# An antibody Fv against a Bacteroidota DUF2442 protein

The target is a DUF2442 domain-containing protein from Bacteroidota, and the sequence used may be just one domain of it. The site lay across several strands and their neighboring loops and helices.

Target sequence: MSRLTASNVWFSENRIFMELSDGRIIGCPTQWFPRLDKAPIEQKNKWELIAGGTGVHWEDLDEDLSVEGMLTFRK

Starting Fv: VH: EVQLQQSGPELVKPGASVKVSCKASGYTSTSGFMYWVKQNHGESLEWIAYILFGNGSTFYNQKFQGKATVTLDKSSSTAFMHLNSLTSEDSAVYYCARFRKSGNFWGQGTLVTVSA VL: QAVVTQESALTTSPGETVTLTCRSSTGAITEENRVNWVQEKPDHLFSGLIGVRNIRVPGVPARFSGSLTGDKAVLTITGAQTEDEAIYFCALRHNGILVFGGGTKLTVL

Here is the predicted structure of the unmutated complex.
Amino acid sequence: MSRLTASNVWFSENRIFMELSDGRIIGCPTQWFPRLDKAPIEQKNKWELIAGGTGVHWEDLDEDLSVEGMLTFRK
Amino acid sequence: EVQLQQSGPELVKPGASVKVSCKASGYTSTSGFMYWVKQNHGESLEWIAYILFGNGSTFYNQKFQGKATVTLDKSSSTAFMHLNSLTSEDSAVYYCARFRKSGNFWGQGTLVTVSA
Amino acid sequence: QAVVTQESALTTSPGETVTLTCRSSTGAITEENRVNWVQEKPDHLFSGLIGVRNIRVPGVPARFSGSLTGDKAVLTITGAQTEDEAIYFCALRHNGILVFGGGTKLTVL
């Protein structure tokens, strides 16, 4: 099974969105991720891909999300 | 500030497995990377894998794919690294380390000795 | 596949200023390489010195400073002390990948 990777990340209306390598776009409430939720948009937009695109990192926030985690996280 | 406490030294025979633990204390963030690092004979350092504290996702250095398995117990803030099918080439000191905006923080190391 | 190169050994005297360098085979070291500096003392005791943006780790003496100069990262010890005798590693971190230099053994005589 090939790994799903993120190609893009953005924020809209209290949600974080990721575009995935299989064409899906997934969105989660930002309040699930307090460091992102409380951060200014400029810092949230400074993300980078990690782990070959299977994760997303925010250096200035010490925050990381994985594609798999976004797909399986349940609140 | 951040403290990483590793499990004690291991002396094992070839073909055996070991599991090294690394407990984070001092109230660390639930996000960020935990790296596992091997100190080869003498001095050189290689990253083995890292694990994302937030959700336990892992990523491996290709060289260690199949050799190492890294897991996280979030409730105890403890990461684990399992090394299988040990040979003398796996004898080394193994570290957990966190790299954060505030700096880098290291466990005390776990000596693994593979001896017939 | 970056190779990170450091001086293998340097000797200095107490009170002297010494610089340790770190170079990458893939090009100039920039802020995106997230350079970190680490000190190893006997026996295998690793302590972080300098983090991203050359920020000193809390508790590290002010004589330790980091910088990006030309193509390379530099660790400067201003007024070296005998207790600074150690091995110093630079580590580059980019997109999660962590690459260490070979380490510089600093002797203070």

Every structure and outcome here is a computed prediction, with no experimental affinity data behind it. Numbering is sequential along each chain. Binder residues are labelled heavy-chain or light-chain, and all others belong to the target.

## Light-chain CDR3

The first mutant carried light-chain R93D. The starting design had no reliable pose, so the contacts of the arginine were unknown. Taken on its own, R93D appeared to disfavor predicted binding. The mutant could not be placed reliably either, though trading a positive charge for a negative one may have suited this acidic site poorly.

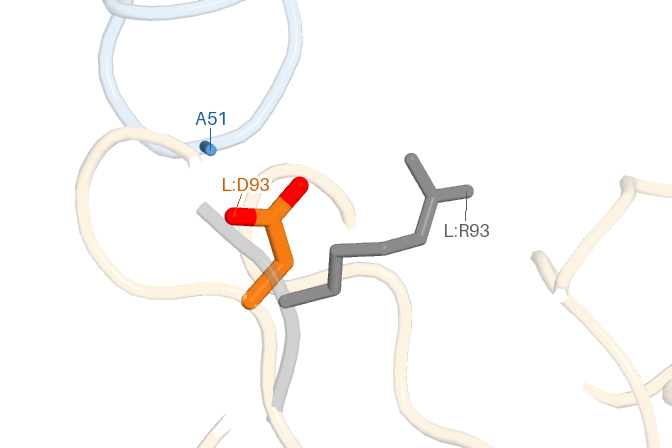
Light-chain R93D near target Ala51, with the old binder overlaid on the new pose, the old side chain gray, the new one orange and target residues blue. These views use one predicted model apiece and draw its polar contacts as dashes; the discussion ignores those that don't recur across predictions.

Light-chain N95R replaced an asparagine in the same loop, also with unknown contacts. This mutant was predicted to be better able to bind and became the current lead. A credible pose emerged, with the backbone of light-chain Arg95 hydrogen-bonded to target Glu48. That bond did not explain the preference for arginine, although added positive charge may have helped.

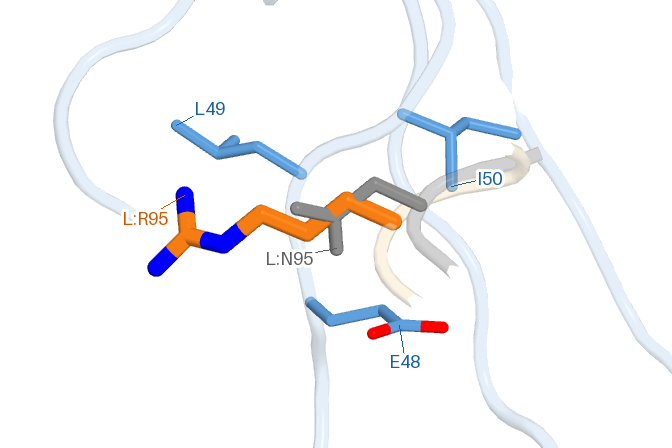
Light-chain N95R with target Glu48, Leu49 and Ile50.

## Heavy-chain loops along the target strands

Heavy-chain G32N and G54Y replaced a CDR1 glycine that grazed target Asp62 and Asp64 and a CDR2 glycine that grazed Asp64. Relative to the current lead, the pair reduced predicted binding. No dependable pose remained. Larger side chains may have crowded the interface or strained the loops, but the two effects could not be separated.

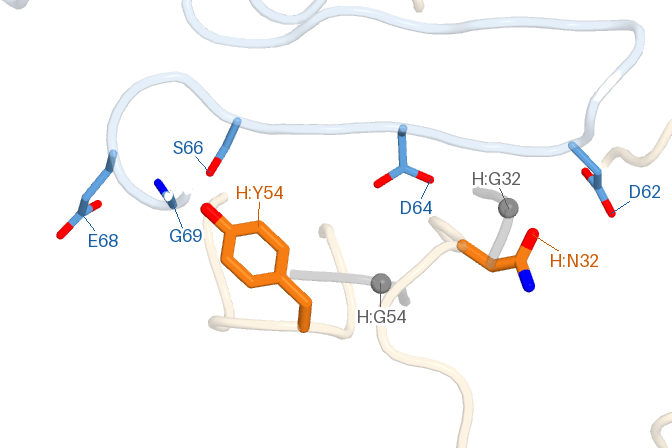
Heavy-chain G54Y and G32N overlaid on the earlier pose, with target Asp62, Asp64 and Ser66.

Heavy-chain Y50K, T58Q and F59L altered CDR2 around target Ala51. The tyrosine had packed against that alanine and hydrogen-bonded to its backbone, the threonine had brushed it, and the phenylalanine had covered Ala51 and Gly52. Predicted affinity was severely compromised. The pose became uncertain, perhaps because flat rings suited this loop of small residues better than their replacements did.

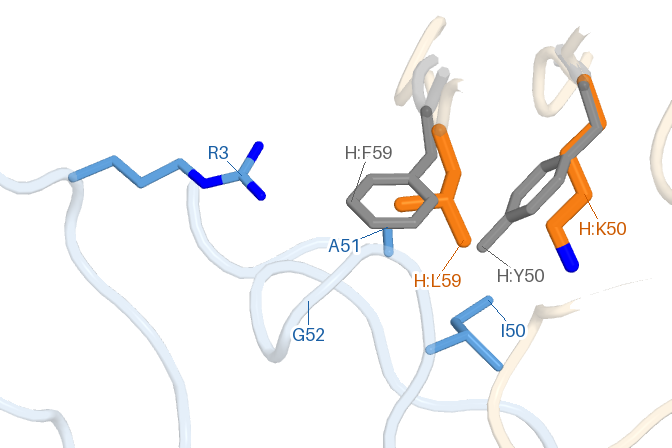
Heavy-chain F59L and Y50K overlaid on the earlier pose, with target Ile50, Ala51 and Gly52.

Heavy-chain N55F came with heavy-chain R100I in CDR3. The asparagine had hydrogen-bonded to target Asp64 and rested on Ser66, while the arginine had formed a salt bridge with Asp62. What followed for modelled binding was enhancement, and this mutant became the current lead. Heavy-chain Phe55 lay along Asp64, Leu65 and Ser66, and heavy-chain Ile100 only skimmed Glu59 and Asp62. Broader packing may have outweighed the lost polar bonds, though neither mutation was tested alone.

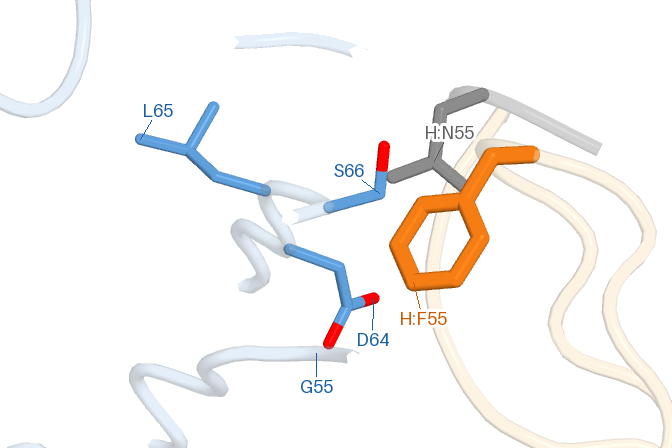
Heavy-chain N55F with target Asp64, Leu65 and Ser66.

The reversion heavy-chain F55N removed that ring from target Asp64, Leu65 and Ser66, while light-chain R93W replaced an arginine by then salt-bridged to Glu59. Taken together, they appeared to disfavor predicted binding strongly. The model no longer settled on a pose. Lost packing, lost charge pairing or both could have been responsible, and a need for the charge would also fit R93D.

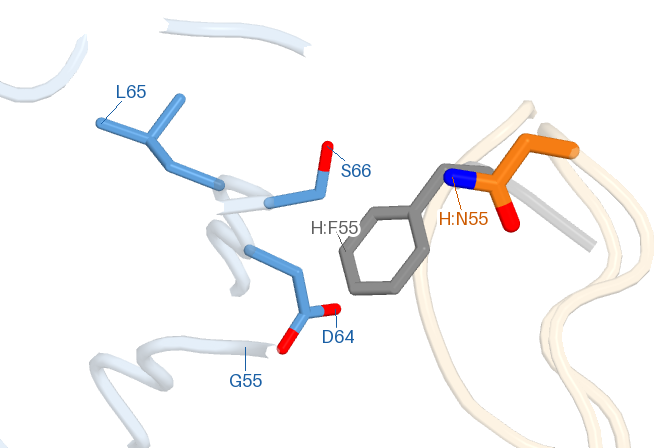
Heavy-chain F55N overlaid on the earlier pose, with target Asp64, Leu65 and Ser66.

## The surface around target Ile50 and Asp62

Heavy-chain S31R and L52F were combined with light-chain R34K. The serine had packed on target Asp62 and hydrogen-bonded to its backbone, and the leucine had touched Ile50. The arginine, in light-chain CDR1, had paired with Glu48 and leaned on Glu59. This mutant was expected to bind better and became the current lead.

Heavy-chain Phe52 spread across Ile50, Ala51, Gly55, Asp64 and Ser66, while heavy-chain Phe55 left Asp64 and reached Gly69 and Phe73. Light-chain Lys34 kept the arginine's contacts. Heavy-chain Arg31 packed on Asp62 and Arg35, bringing like charges close together. The wider aromatic coverage was a plausible source of the gain, but it was not isolated.

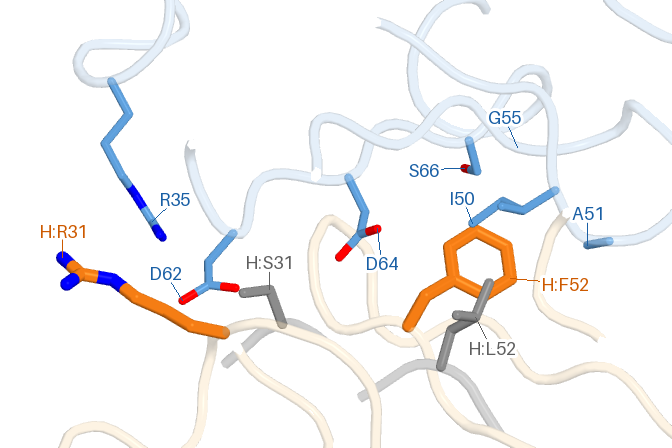
Heavy-chain L52F and S31R with target Arg35, Ile50, Ala51, Asp62 and Asp64.

Heavy-chain F33L shrank a CDR1 residue that had packed against target Ile50 and His57. Compared with the current lead, it greatly improved predicted binding and was carried forward. The leucine kept Ile50 and exchanged His57 for Asp64. Heavy-chain Tyr27 gained packing on Arg35 and Asp62, and heavy-chain Tyr50 on Ala51. Like-charge encounters disappeared between heavy-chain Arg31 and Arg35, and between light-chain Arg53 and Lys46, although light-chain His94 lost a hydrogen bond to Glu48. The smaller side chain probably let the whole interface seat better.

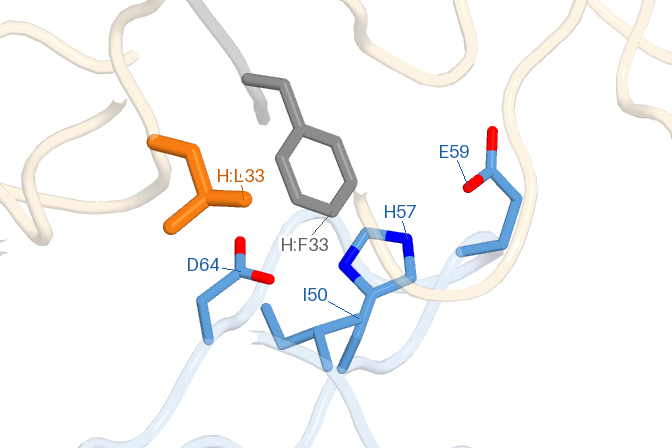
Heavy-chain F33L with target Ile50, His57 and Asp64.

Heavy-chain T28Y and K101R were tried with light-chain G96W. The threonine had made no consistent contact, the lysine had packed on target Asp62 and bonded to it through its own backbone, and the glycine had grazed Ile50. Modelled affinity was badly compromised.

Heavy-chain Tyr28 hydrogen-bonded to Arg35 and Asp62, and light-chain Trp96 packed on Glu48, Ile50 and His57. Heavy-chain Arg101 kept the backbone bond but approached the like-charged Arg35. The pose shifted, and heavy-chain Tyr27 lost Asp62. Despite the new contacts, the combined bulk and repulsion may have unseated the binder.

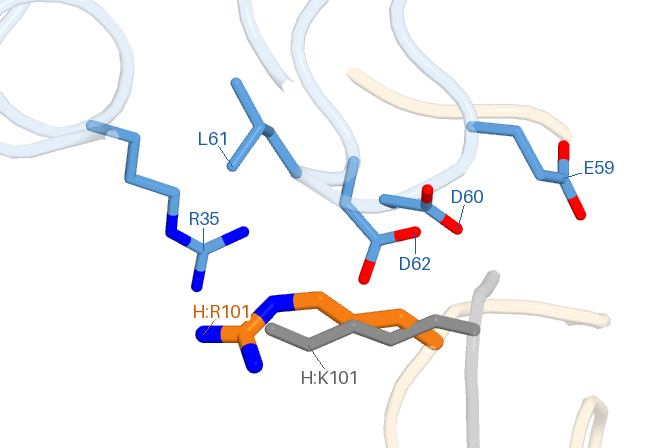
Heavy-chain K101R with target Arg35, Asp60, Leu61 and Asp62.

Heavy-chain T28V changed the same non-contacting threonine alone. The predicted result was no net effect on binding, and the current lead stayed. The valine merely brushed target Arg35 and Asp62, while heavy-chain Tyr27 lost its packing on Arg35. This edge position seemed tolerant of a similarly sized replacement.

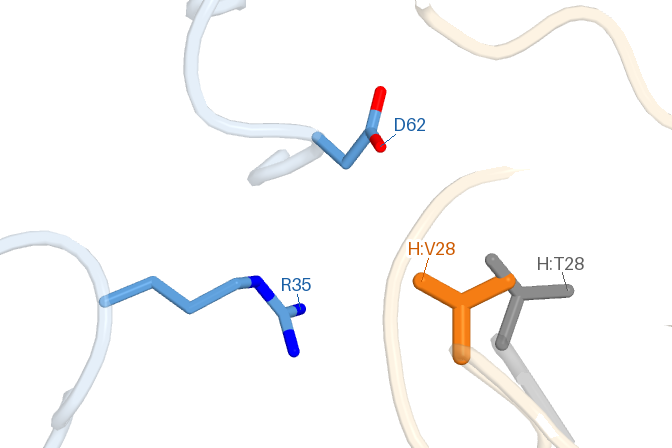
Heavy-chain T28V with target Arg35 and Asp62.

Heavy-chain F52L was paired with heavy-chain N104S. The phenylalanine had covered target Ile50, Ala51, Gly55 and Asp64 through Ser66, whereas the CDR3 asparagine had no lasting contact. Together, the mutations appeared to disfavor modelled binding sharply. The leucine retained only Ile50, Asp64 and Ser66, and the serine stayed clear of the target. Heavy-chain Tyr27 lost its contacts, and heavy-chain Arg31 again met the charge of Arg35. Reduced coverage was the likelier cause.

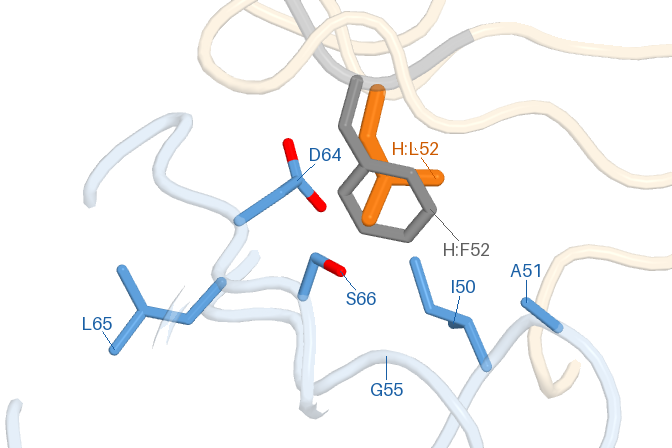
Heavy-chain F52L, from the mutant with N104S, with target Ile50, Ala51, Gly55 and Asp64 through Ser66.

Heavy-chain F52L, replacing the same broadly packed ring, was also combined with heavy-chain S29L at a CDR1 serine that lay off the target. This mutant was predicted to be far less able to bind. Heavy-chain Leu52 reached only target Ile50 and Asp64, heavy-chain Leu29 found no steady partner, and heavy-chain Tyr27 again disengaged. Similar losses with different non-contacting companions pointed to F52L, although it was never tested alone.

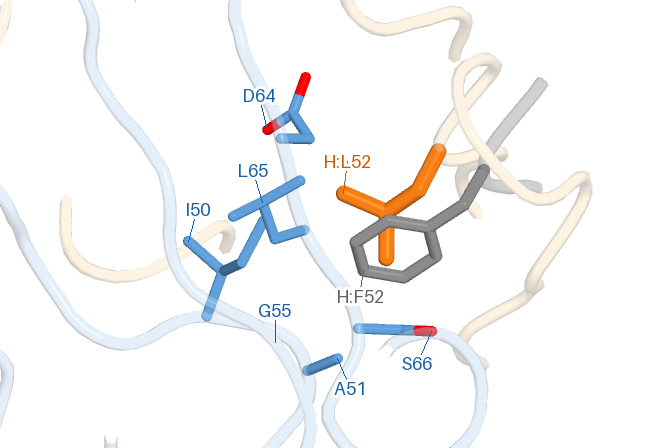
Heavy-chain F52L, from the mutant with S29L, with target Ile50, Ala51, Gly55 and Asp64 through Ser66.

Heavy-chain L33F came with light-chain R53H. The leucine had packed on target Ile50 and Asp64, and the CDR2 arginine had formed a salt bridge with Asp60. Against the current lead, the pair greatly reduced predicted binding. The phenylalanine touched His57 and Asp64 but not Ile50, heavy-chain Phe52 lost Ala51 and Asp64, and the histidine made no stable contact. This fitted the earlier preference for leucine, though the missing salt bridge may have contributed.

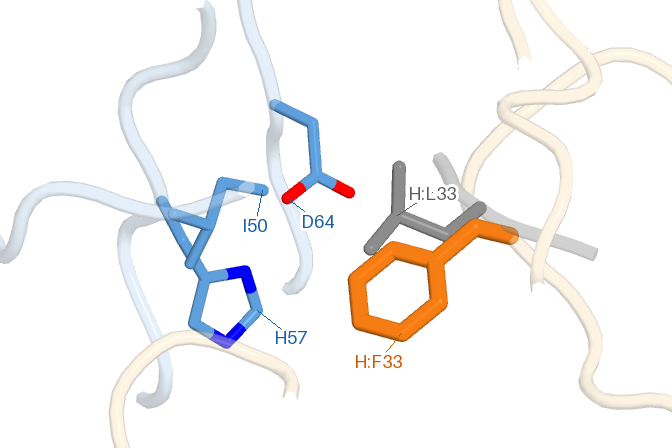
Heavy-chain L33F with target Ile50, His57 and Asp64.

## The rim near target Arg35 and Ser66

Heavy-chain Y27T and G32A changed CDR1. The tyrosine had packed on target Arg35 and Asp62 and hydrogen-bonded to the latter, while the glycine had grazed Asp62 and Asp64. Predicted affinity was essentially unaltered, and the current lead was kept. The threonine lost those contacts, and the alanine touched as lightly as the glycine. Heavy-chain Arg31 moved its packing from Arg35 to Glu63, and the heavy-chain Leu33 backbone bonded to Asp64. Either these gains compensated or the tyrosine had contributed little.

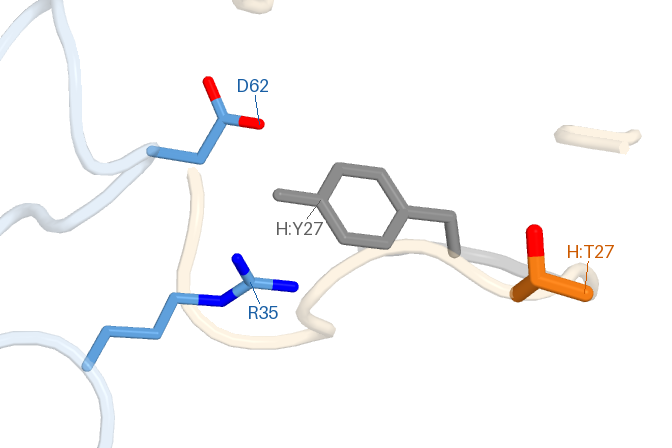
Heavy-chain Y27T with target Arg35 and Asp62.

Heavy-chain S57I replaced a CDR2 serine that had hydrogen-bonded to target Ser66. What followed for computed binding was impairment. The isoleucine rested against Glu68 instead, heavy-chain Phe55 lost Met70, and the heavy-chain Thr58 backbone lost its bond to Arg3. A branched, nonpolar side chain could not replace the hydroxyl and probably displaced its neighbors.

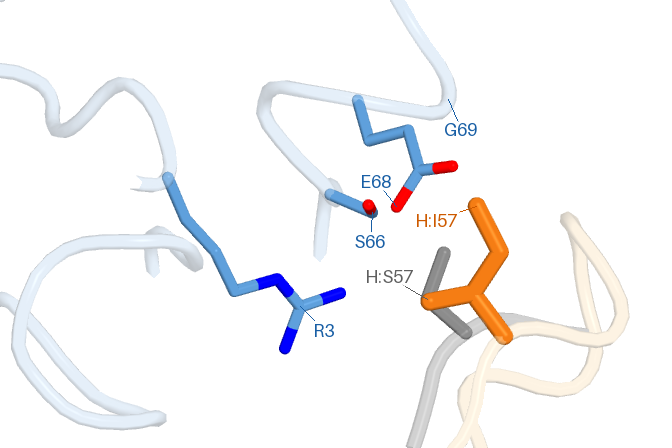
Heavy-chain S57I with target Arg3, Ser66 and Glu68.

## The interface as a whole

The best design was the F33L mutant, carrying heavy-chain S31R, F33L, L52F, N55F and R100I with light-chain R34K and N95R. It had a confidently modelled interface and was predicted to bind far better than the start.

Final Fv: VH: EVQLQQSGPELVKPGASVKVSCKASGYTSTRGLMYWVKQNHGESLEWIAYIFFGFGSTFYNQKFQGKATVTLDKSSSTAFMHLNSLTSEDSAVYYCARFIKSGNFWGQGTLVTVSA VL: QAVVTQESALTTSPGETVTLTCRSSTGAITEENKVNWVQEKPDHLFSGLIGVRNIRVPGVPARFSGSLTGDKAVLTITGAQTEDEAIYFCALRHRGILVFGGGTKLTVL

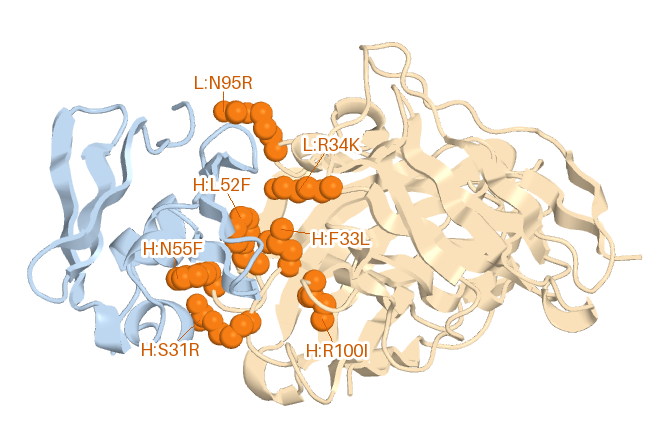
The final complex, with the target pale blue, the binder pale orange and side chains that differ from the start as orange spheres.

The predictions favored an aromatic heavy-chain CDR2: Phe52 over target Ile50 and Asp64 through Ser66, Phe55 reaching Leu65, Met70 and Phe73, and Tyr50 and Phe59 around Ala51. Most of that evidence came from combined mutations. The clearest single preferences at the modelled interface were for leucine over phenylalanine at heavy-chain 33 and for a small hydrogen-bonding serine at heavy-chain 57.

The favored design met the target's acids with positive side chains: light-chain Lys34 at Glu48 and Glu59, light-chain Arg93 at Glu59, light-chain Arg53 at Asp60, and heavy-chain Arg31 at Glu63. Arginine was also preferred to asparagine at light-chain 95, while heavy-chain 27 and 28 tolerated modest side chains. The predictions argued against removing the light-chain charges, shrinking the CDR2 rings, adding bulk at several tight positions at once, or crowding positive charge against target Arg35.